The target is the molybdopterin synthase sulfur carrier subunit from Actinopolyspora.

Target sequence: MEPERNVPTSRPEHAGGAATDSPERAPSGGVRVLVRYFAGARAAAGTAEENVEVTPAEADSGVTVSDVLRQVLAAHDARLGRVVAACSFLVDGVAVRDESTPVSDGSEVDVLPPFAGG

Starting binder sequence: PELSPAEQDEEILERLKEIVEKQAKTKTKKEMIKDFKEEAKLFLGKNPEIFKKFYKFFKEKIKEVKQ

The predicted pose of the binder on its target:
């Protein structure tokens, strides 16, 4: 009678874990922003508008225009990035002077290319 | 077919007008004038015809503001 041989236990080094993130997770401290694209920015974005979920760079800080733009550029290709580099922005109808401008949940961000100058 | 440069500029002007109409419902005259000055910089030295159209529209809408 031959004794049963134990299966040697070799653990694979890799964790078989899938990505733990779920896109359905409600943002904590994040905001939802409606981004609107005009003229050449609309053509480059492939849409006239979109909702963008934005979280702050730091958990206790507010969301800024810089954070919105980072999220937008991460979701689009380099074509939009080149157009956006030349654009002006409005937050809730107010011209943005610098990208540290705060943005609130439910805000609208307009992406305005420079006037063609006609 | 793509928009001409003039049509692109008119599209942006129409958005600025829409924004002013919304602001007239909720903002004071002082707040609207401050915002207009910043938005008008978009035209500075570039498109005097579009600026004139926006300024005329703004002046009419500011009269409707209660504060």
């Amino acid at each position: 009678m031959e004794p049963e041989r134990n299966v040697p236990t070799s653990r694979p080094e890799h964790a078989g874990g899938a990505a733990t993130d779920s896109p359905e997770r409600a943002p904590s401290g994040g905001v939802r922003v409606l981004v609107r694209y005009f003229a050449g920015a609309r053509a480059a974005a492939g849409t006239a508008e979109e909702n963008v979920e934005v979280t702050p760079a730091e958990a206790d800080s507010g969301v800024t225009v810089s954070d919105v733009l980072r999220q937008v550029l991460a979701a689009h290709d380099a074509r939009l990035g080149r157009v956006v580099a030349a654009c002006s922005f409005l937050v809730d109808g107010v011209a943005v002077r610098d990208e540290s401008t705060p943005v609130s949940d439910g805000s609208e961000v307009d992406v305005l290319p420079p006037f063609a100058g006609g | 077919p793509e928009l001409s440069p003039a049509e692109q500029d008119e599209e942006i002007l129409e958005r600025l007008k829409e924004i002013v109409e919304k602001q007239a419902k909720t903002k004071t005259k002082k707040e609207m004038i401050k915002d207009f000055k910043e938005e008008a910089k978009l035209f500075l030295g570039k498109n005097p015809e579009i600026f004139k159209k926006f300024y005329k529209f703004f002046k009419e809408k500011i009269k409707e503001v209660k504060q």

All structures and binding changes here are computational predictions, not experimental observations.

## Step 1

Do K27P and L42M make this binder stickier to the target?

Prediction: No, far less sticky. Binder K27, in a loop, only grazes target V94, while L42 in helix 2 brushes target S88, L112 and F115. Proline could strain the loop, but the variant has no reliable pose to reveal a cause. The starting design remains the parent.

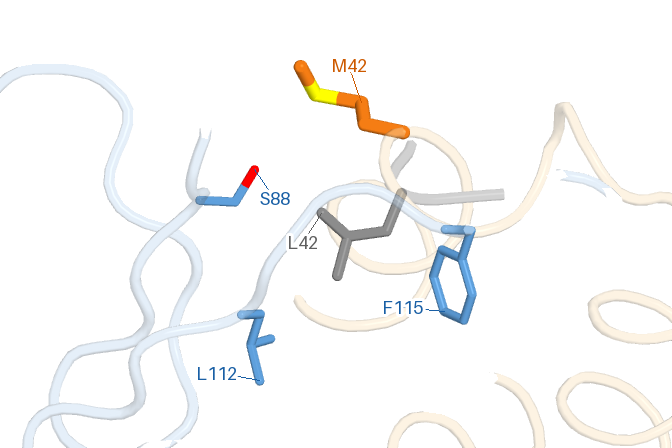
L42M near target S88, L112 and F115, with the variant overlaid on the parent's pose (old side chain gray, new orange, target blue). The close-ups each come from a single predicted structure, whose polar contacts are dashed; only those that persist from model to model count as bonds in the text.

## Step 2

Are P5W and I19H predicted to strengthen or weaken binding?

Prediction: They weaken it greatly. In helix 1, P5 skims target A116, whereas tryptophan lies along A116, G117 and G118. Histidine at 19 trades isoleucine's contact with target G93 for V94 and A95, and binder L16 reaches target F115. The binder seems to sit differently, and the added contacts bring no reward. Both mutations are dropped.

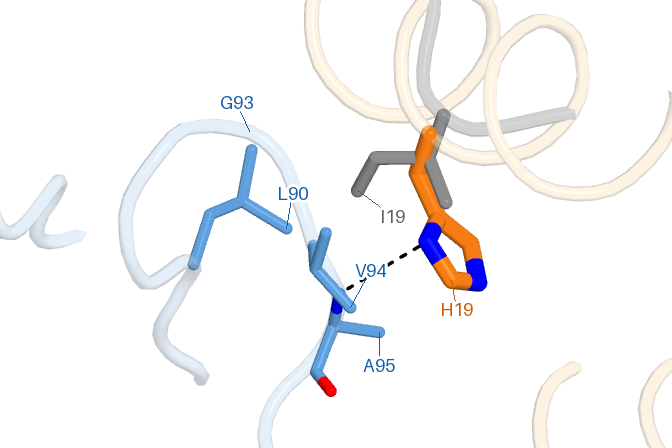
I19H near target G93, V94 and A95, with the old binder overlaid on the new pose.

## Step 3

Should K22L with L42F be considered a gain-of-binding variant?

Prediction: No, it loses binding. Leucine removes the positive charge of binder K22, in helix 1, from beside target R36, but makes no lasting contact. Phenylalanine at 42 presses against target S88, and binder N47 meets target G117. These contacts do not explain the loss, and the parent stays.

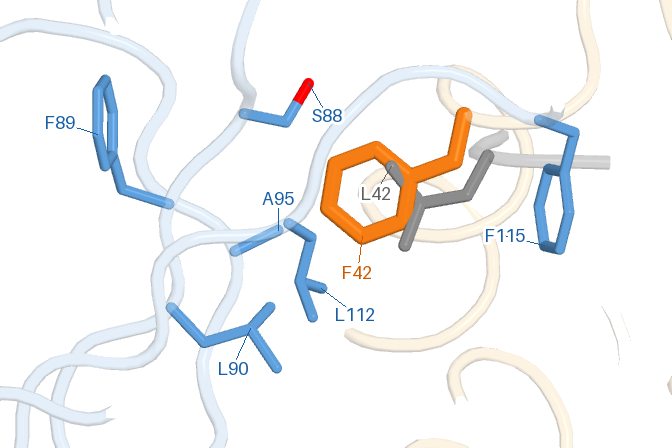
L42F amid target S88, L90, L112 and F115.

## Step 4

What do E11K and E38A do to binding?

Prediction: They impair it. E11 in helix 1 rests on target F38, hydrogen-bonds to the A39 backbone and forms a salt bridge with R42. Lysine keeps only a faint touch on F38. Alanine at binder position 38, in helix 2, gives up a slight contact with target R97. Removing acids near target arginines plausibly costs attraction. Neither is kept.

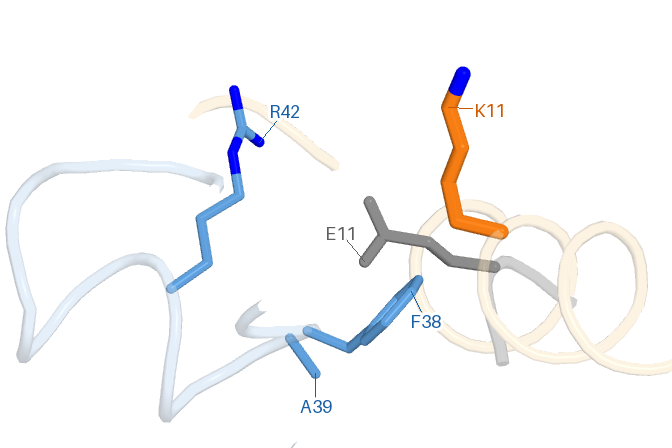
E11K beside target F38, A39 and R42.

## Step 5

Would I19V and E64L tighten or loosen the grip on the target?

Prediction: Neither, likely. Valine is shorter than isoleucine but still reaches target G93, whose backbone gains a hydrogen bond from binder Q23. Position 64 in helix 3 stays off the interface with either side chain. The parent is unchanged.

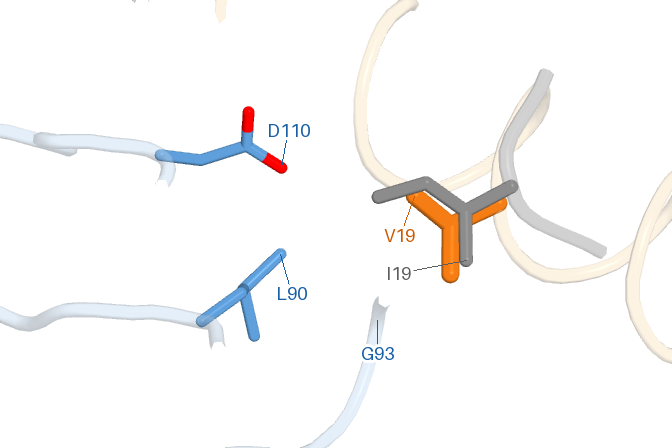
I19V near target L90, G93 and D110.

## Step 6

Are L16V and E38Q favourable or unfavourable for binding?

Prediction: Neither; they look neutral. In helix 1, L16 brushes target L90 and L112, and valine brushes only L112. Glutamine at 38 hydrogen-bonds to the backbone of target A95. Binder L42 settles against target R97, and binder F43 against target S88 and L112. With no clear net benefit, the parent stays.

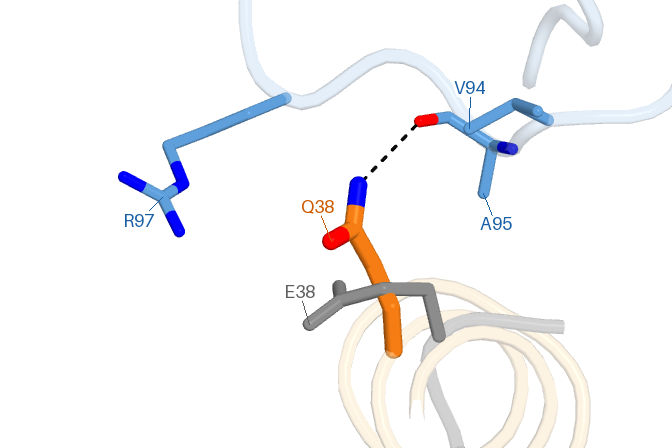
E38Q beside target V94, A95 and R97.

## Step 7

Do R15N and L42F make the binder stickier?

Prediction: No, much less sticky. R15 in helix 1 lies against target R36 and F38 and forms salt bridges with E108 and D110, though R36 shares its charge. Asparagine may be too short to hold this patch. However, no dependable pose emerges, and L42F also appears in the weaker variant of step 3. Both are discarded.

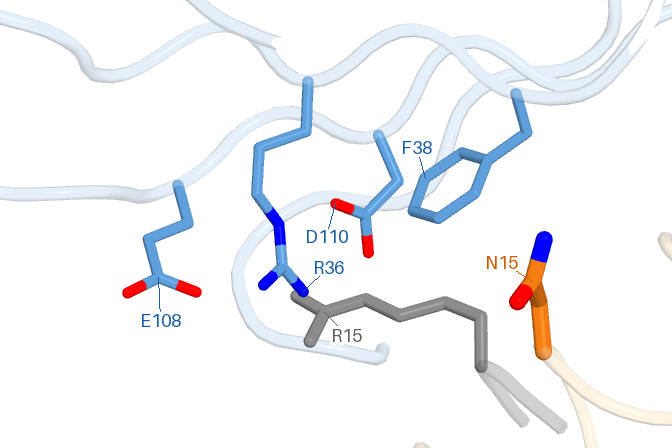
R15N facing target R36, F38, E108 and D110.

## Step 8

Are E11D and R15Q predicted to strengthen or weaken binding?

Prediction: They weaken it sharply, leaving the pose uncertain. Aspartate keeps the charge of E11 but has less reach toward target A39 and R42. Glutamine cannot form R15's salt bridges with target E108 and D110. Disturbing neighbouring polar anchors together may be too much. The parent stands.

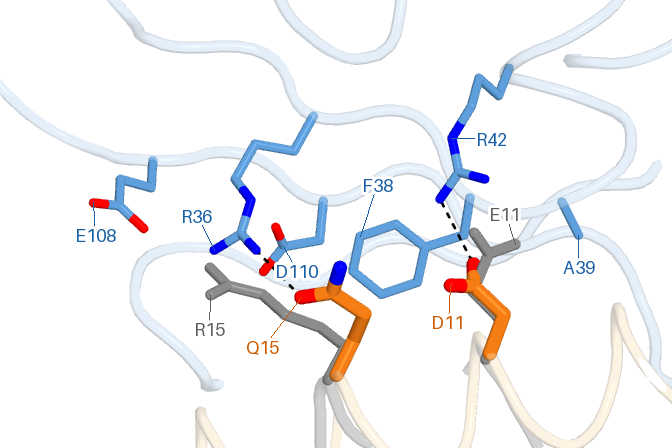
E11D and R15Q near target R36, F38, R42, E108 and D110.

## Step 9

Is F43G with K46R a gain-of-binding variant?

Prediction: No, binding is neutral. Glycine nearly erases the contact between F43, in helix 2, and target F115. In the following loop, K46 grazes target P114, whereas R46 makes a backbone-to-backbone hydrogen bond with target G118. Binder L44 now meets target F115, and binder N47 meets target G117, perhaps compensating for the missing ring. The pair is not adopted.

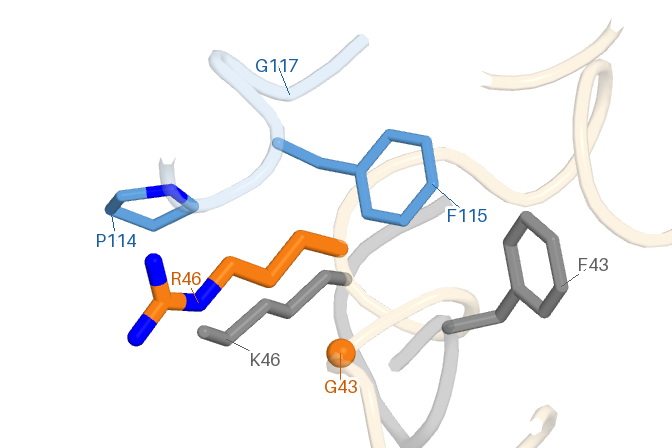
F43G and K46R near target P114, F115 and G117.

## Step 10

How do E11L and K22H affect binding?

Prediction: They impair it severely, and the binder cannot be placed reliably. Leucine has no carboxylate to pair with target R42 or hydrogen-bond to the A39 backbone. Histidine should ease the repulsion between binder K22 and target R36, so losing E11 is the likelier cause, though it is not isolated. Both are dropped.

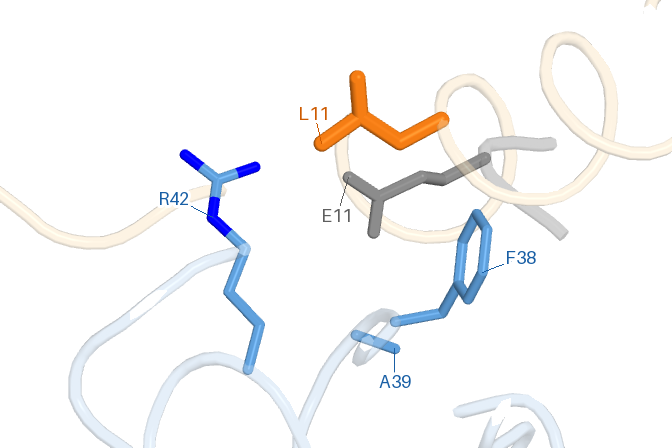
E11L beside target F38, A39 and R42.

## Step 11

Would I19E and F43Q tighten or loosen the grip?

Prediction: Loosen it greatly, with no trustworthy pose. Both put polar groups where nonpolar side chains meet the target, at G93 and F115 respectively. Since glycine at 43 is tolerated in step 9, suspicion leans toward glutamate at 19, which would bring a negative charge near target D92 and D110. The parent stays.

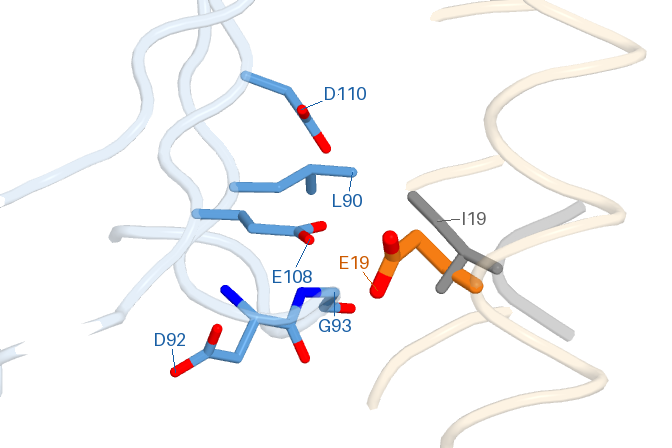
I19E near target L90, D92, G93 and D110.

## Step 12

Are D9Y and K27R favourable or unfavourable for binding?

Prediction: Strongly unfavourable. D9 in helix 1 nestles against target F115 and A116 and hydrogen-bonds to the A116 backbone. Tyrosine retains only the F115 contact, suggesting that bulk cannot replace that bond. Arginine at 27 loses the light touch on target V94, which binder D35 now meets. Neither is kept.

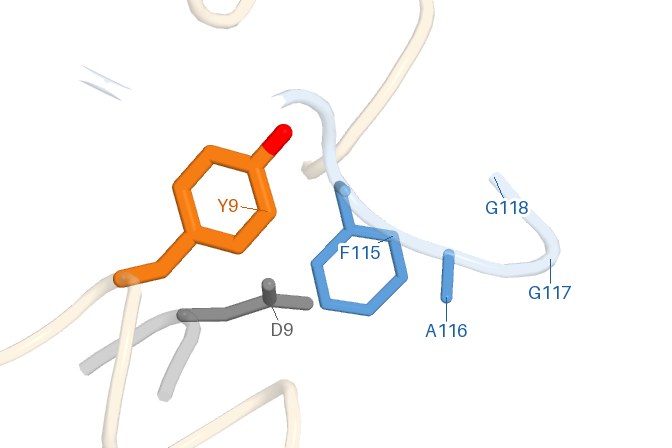
D9Y beside target F115, A116, G117 and G118.

## Step 13

Do D9N and R15H make the binder stickier?

Prediction: Yes, stickier. Asparagine preserves D9's contacts, including the hydrogen bond to target A116. Histidine gives up R15's salt bridges but rests against target F38 and D110, hydrogen-bonds to D110 and no longer sets a positive charge beside R36. Its ring may offer a fit that asparagine and glutamine lack.

Binder E38 also gains a salt bridge with target R97, and binder F43 extends to target S88 and L112. Neither mutation can be credited alone, and both enter the new parent.

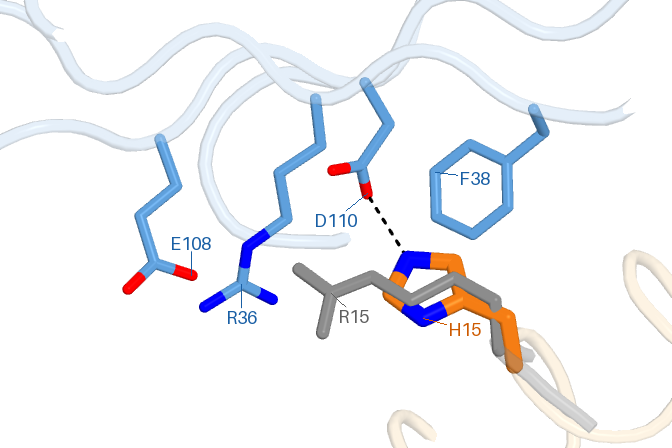
R15H facing target R36, F38, E108 and D110.

## Step 14

Are I50L and K61I predicted to strengthen or weaken binding?

Prediction: They weaken it substantially. In helix 3, leucine at 50 touches target F115 as isoleucine does, and position 61 remains off the interface. Binder Q8 gains a hydrogen bond to the target G40 backbone, but the new contacts of binder E38 and F43 from step 13 vanish. Altered packing between the binder's helices may be responsible. The parent is retained.

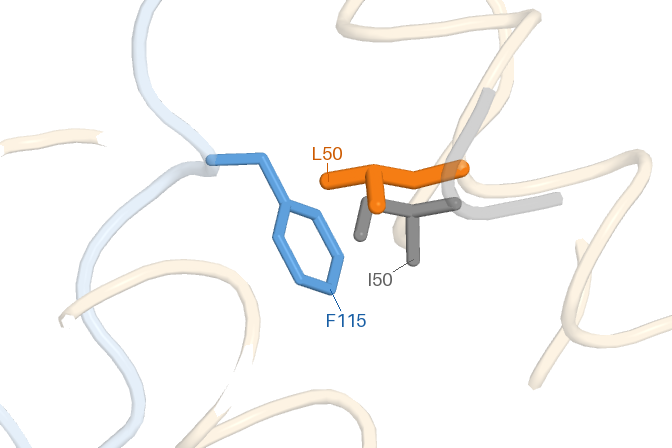
I50L against target F115.

## Step 15

Should F43M with L44H count as a gain-of-binding variant?

Prediction: No, it loses a great deal of binding. Binder F43 spans target S88, L112 and F115, whereas methionine reaches only F115. Histidine at loop position 44 loses leucine's contact with F115. Binder L16 moves against that ring and Q8 bonds to the target G40 backbone, apparently without compensating. Step 9 suggests that L44 can cover for F43, so changing both may be costly. Both are rejected.

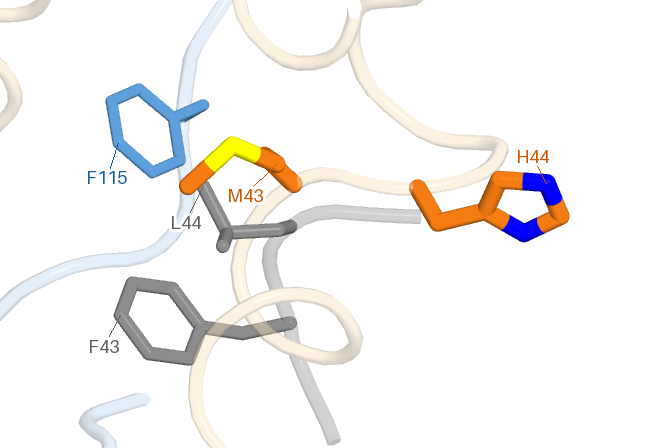
F43M and L44H near target F115, with the old binder overlaid on the new pose.

## Step 16

What do L16D and E38D do to binding?

Prediction: They impair it heavily, and no credible pose remains. Binder L16 lightly touches target L90, L112 and F115, a greasy patch where burying aspartate would probably be costly. Shortening binder E38 could also strain its salt bridge with target R97. The parent stays.

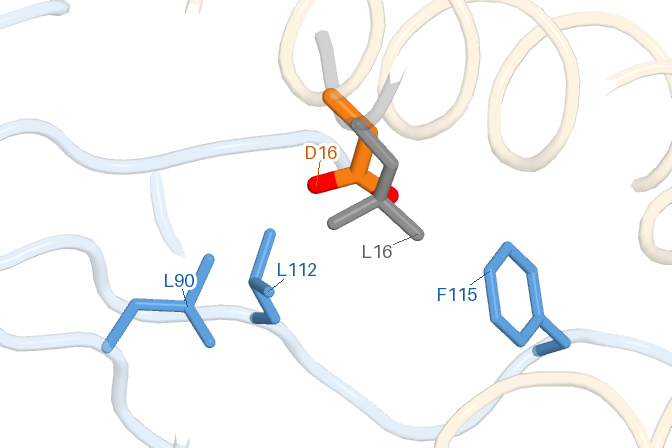
L16D amid target L90, L112 and F115.

## Step 17

Would N9M and N47D tighten or loosen the grip?

Prediction: Loosen it markedly, leaving the pose unresolved. Binder N9 and the loop residue N47 both touch target F115 and hydrogen-bond to the A116 backbone. Methionine lacks a comparable polar group, and aspartate's side chain cannot donate a hydrogen bond, so both links may fail. Neither is carried forward.

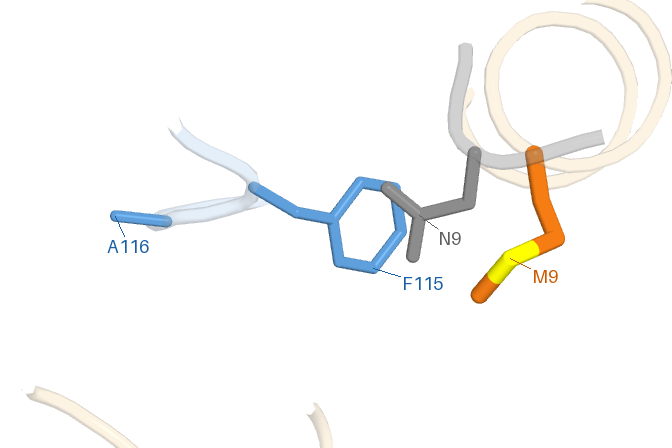
N9M beside target F115 and A116.

## Step 18

Are I19V and E39Y favourable or unfavourable for binding?

Prediction: Neither; they look neutral. Valine again keeps contact with target G93. E39 in helix 2 skims target G93 and A95, while tyrosine lies against L90 and A95 and hydrogen-bonds to the G93 backbone. Binder I12 gains contact with target P113 and binder L16 with target F115, but binder N47 loses its F115 contact. The gains yield no clear advantage, so the parent stays.

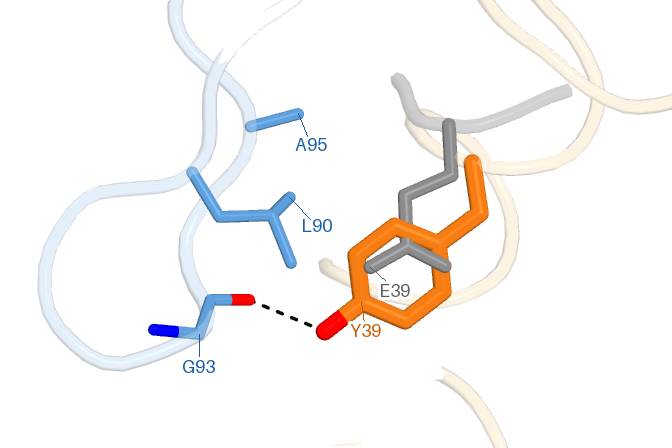
E39Y near target L90, G93 and A95.

## Step 19

Do I19V and E39I make the binder stickier?

Prediction: Yes, stickier. Valine stays against target G93, and isoleucine at 39 just brushes target L90, G93 and A95. Binder I12 gains contact with target P113, L42 replaces F43 against target S88, and binder L44 leaves target F115.

Only position 39 differs from step 18, so isoleucine is favoured over tyrosine here. A compact nonpolar group may suit the surface around target L90, though such light contacts hardly explain the gain. Both mutations are kept.

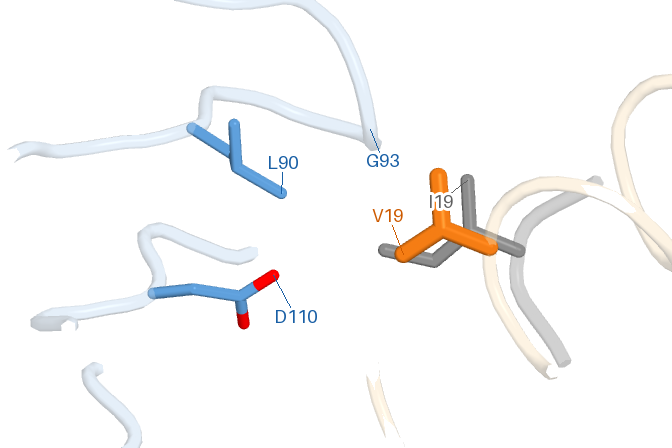
I19V near target L90, G93 and D110.

## What this target wants

The best design carries D9N, R15H, I19V and E39I. It has a confidently modelled interface and is predicted to bind far better than the starting binder.

Final binder sequence: PELSPAEQNEEILEHLKEVVEKQAKTKTKKEMIKDFKEIAKLFLGKNPEIFKKFYKFFKEKIKEVKQ

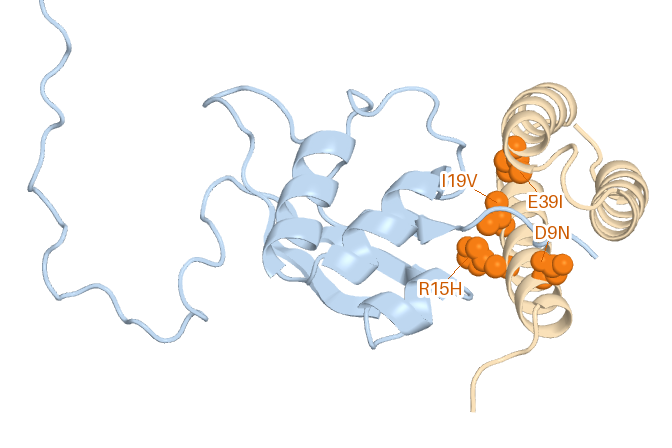
The final complex, with the target pale blue, the binder pale orange and the side chains that differ from the start as orange spheres.

Although mutations come in pairs, the predictions favour a consistent pattern. Helix 1 carries much of the interface, with a small hydrogen-bonding residue at 9 for the target A116 backbone, glutamate at 11 for target A39 and R42, and histidine at 15 for target F38 and D110. Valine or isoleucine at 19 suits target G93.

Around target L90, L112 and F115, the predictions favour nonpolar side chains at binder positions 12, 16, 39, 42, 43 and 50. Binder E38 and N47 add polar links to target R97 and A116.

The predictions argue against replacing E11, putting bulky residues at 9, introducing acids at 16 or 19, or changing F43 and L44 together. Extra contacts alone do not ensure better predicted binding.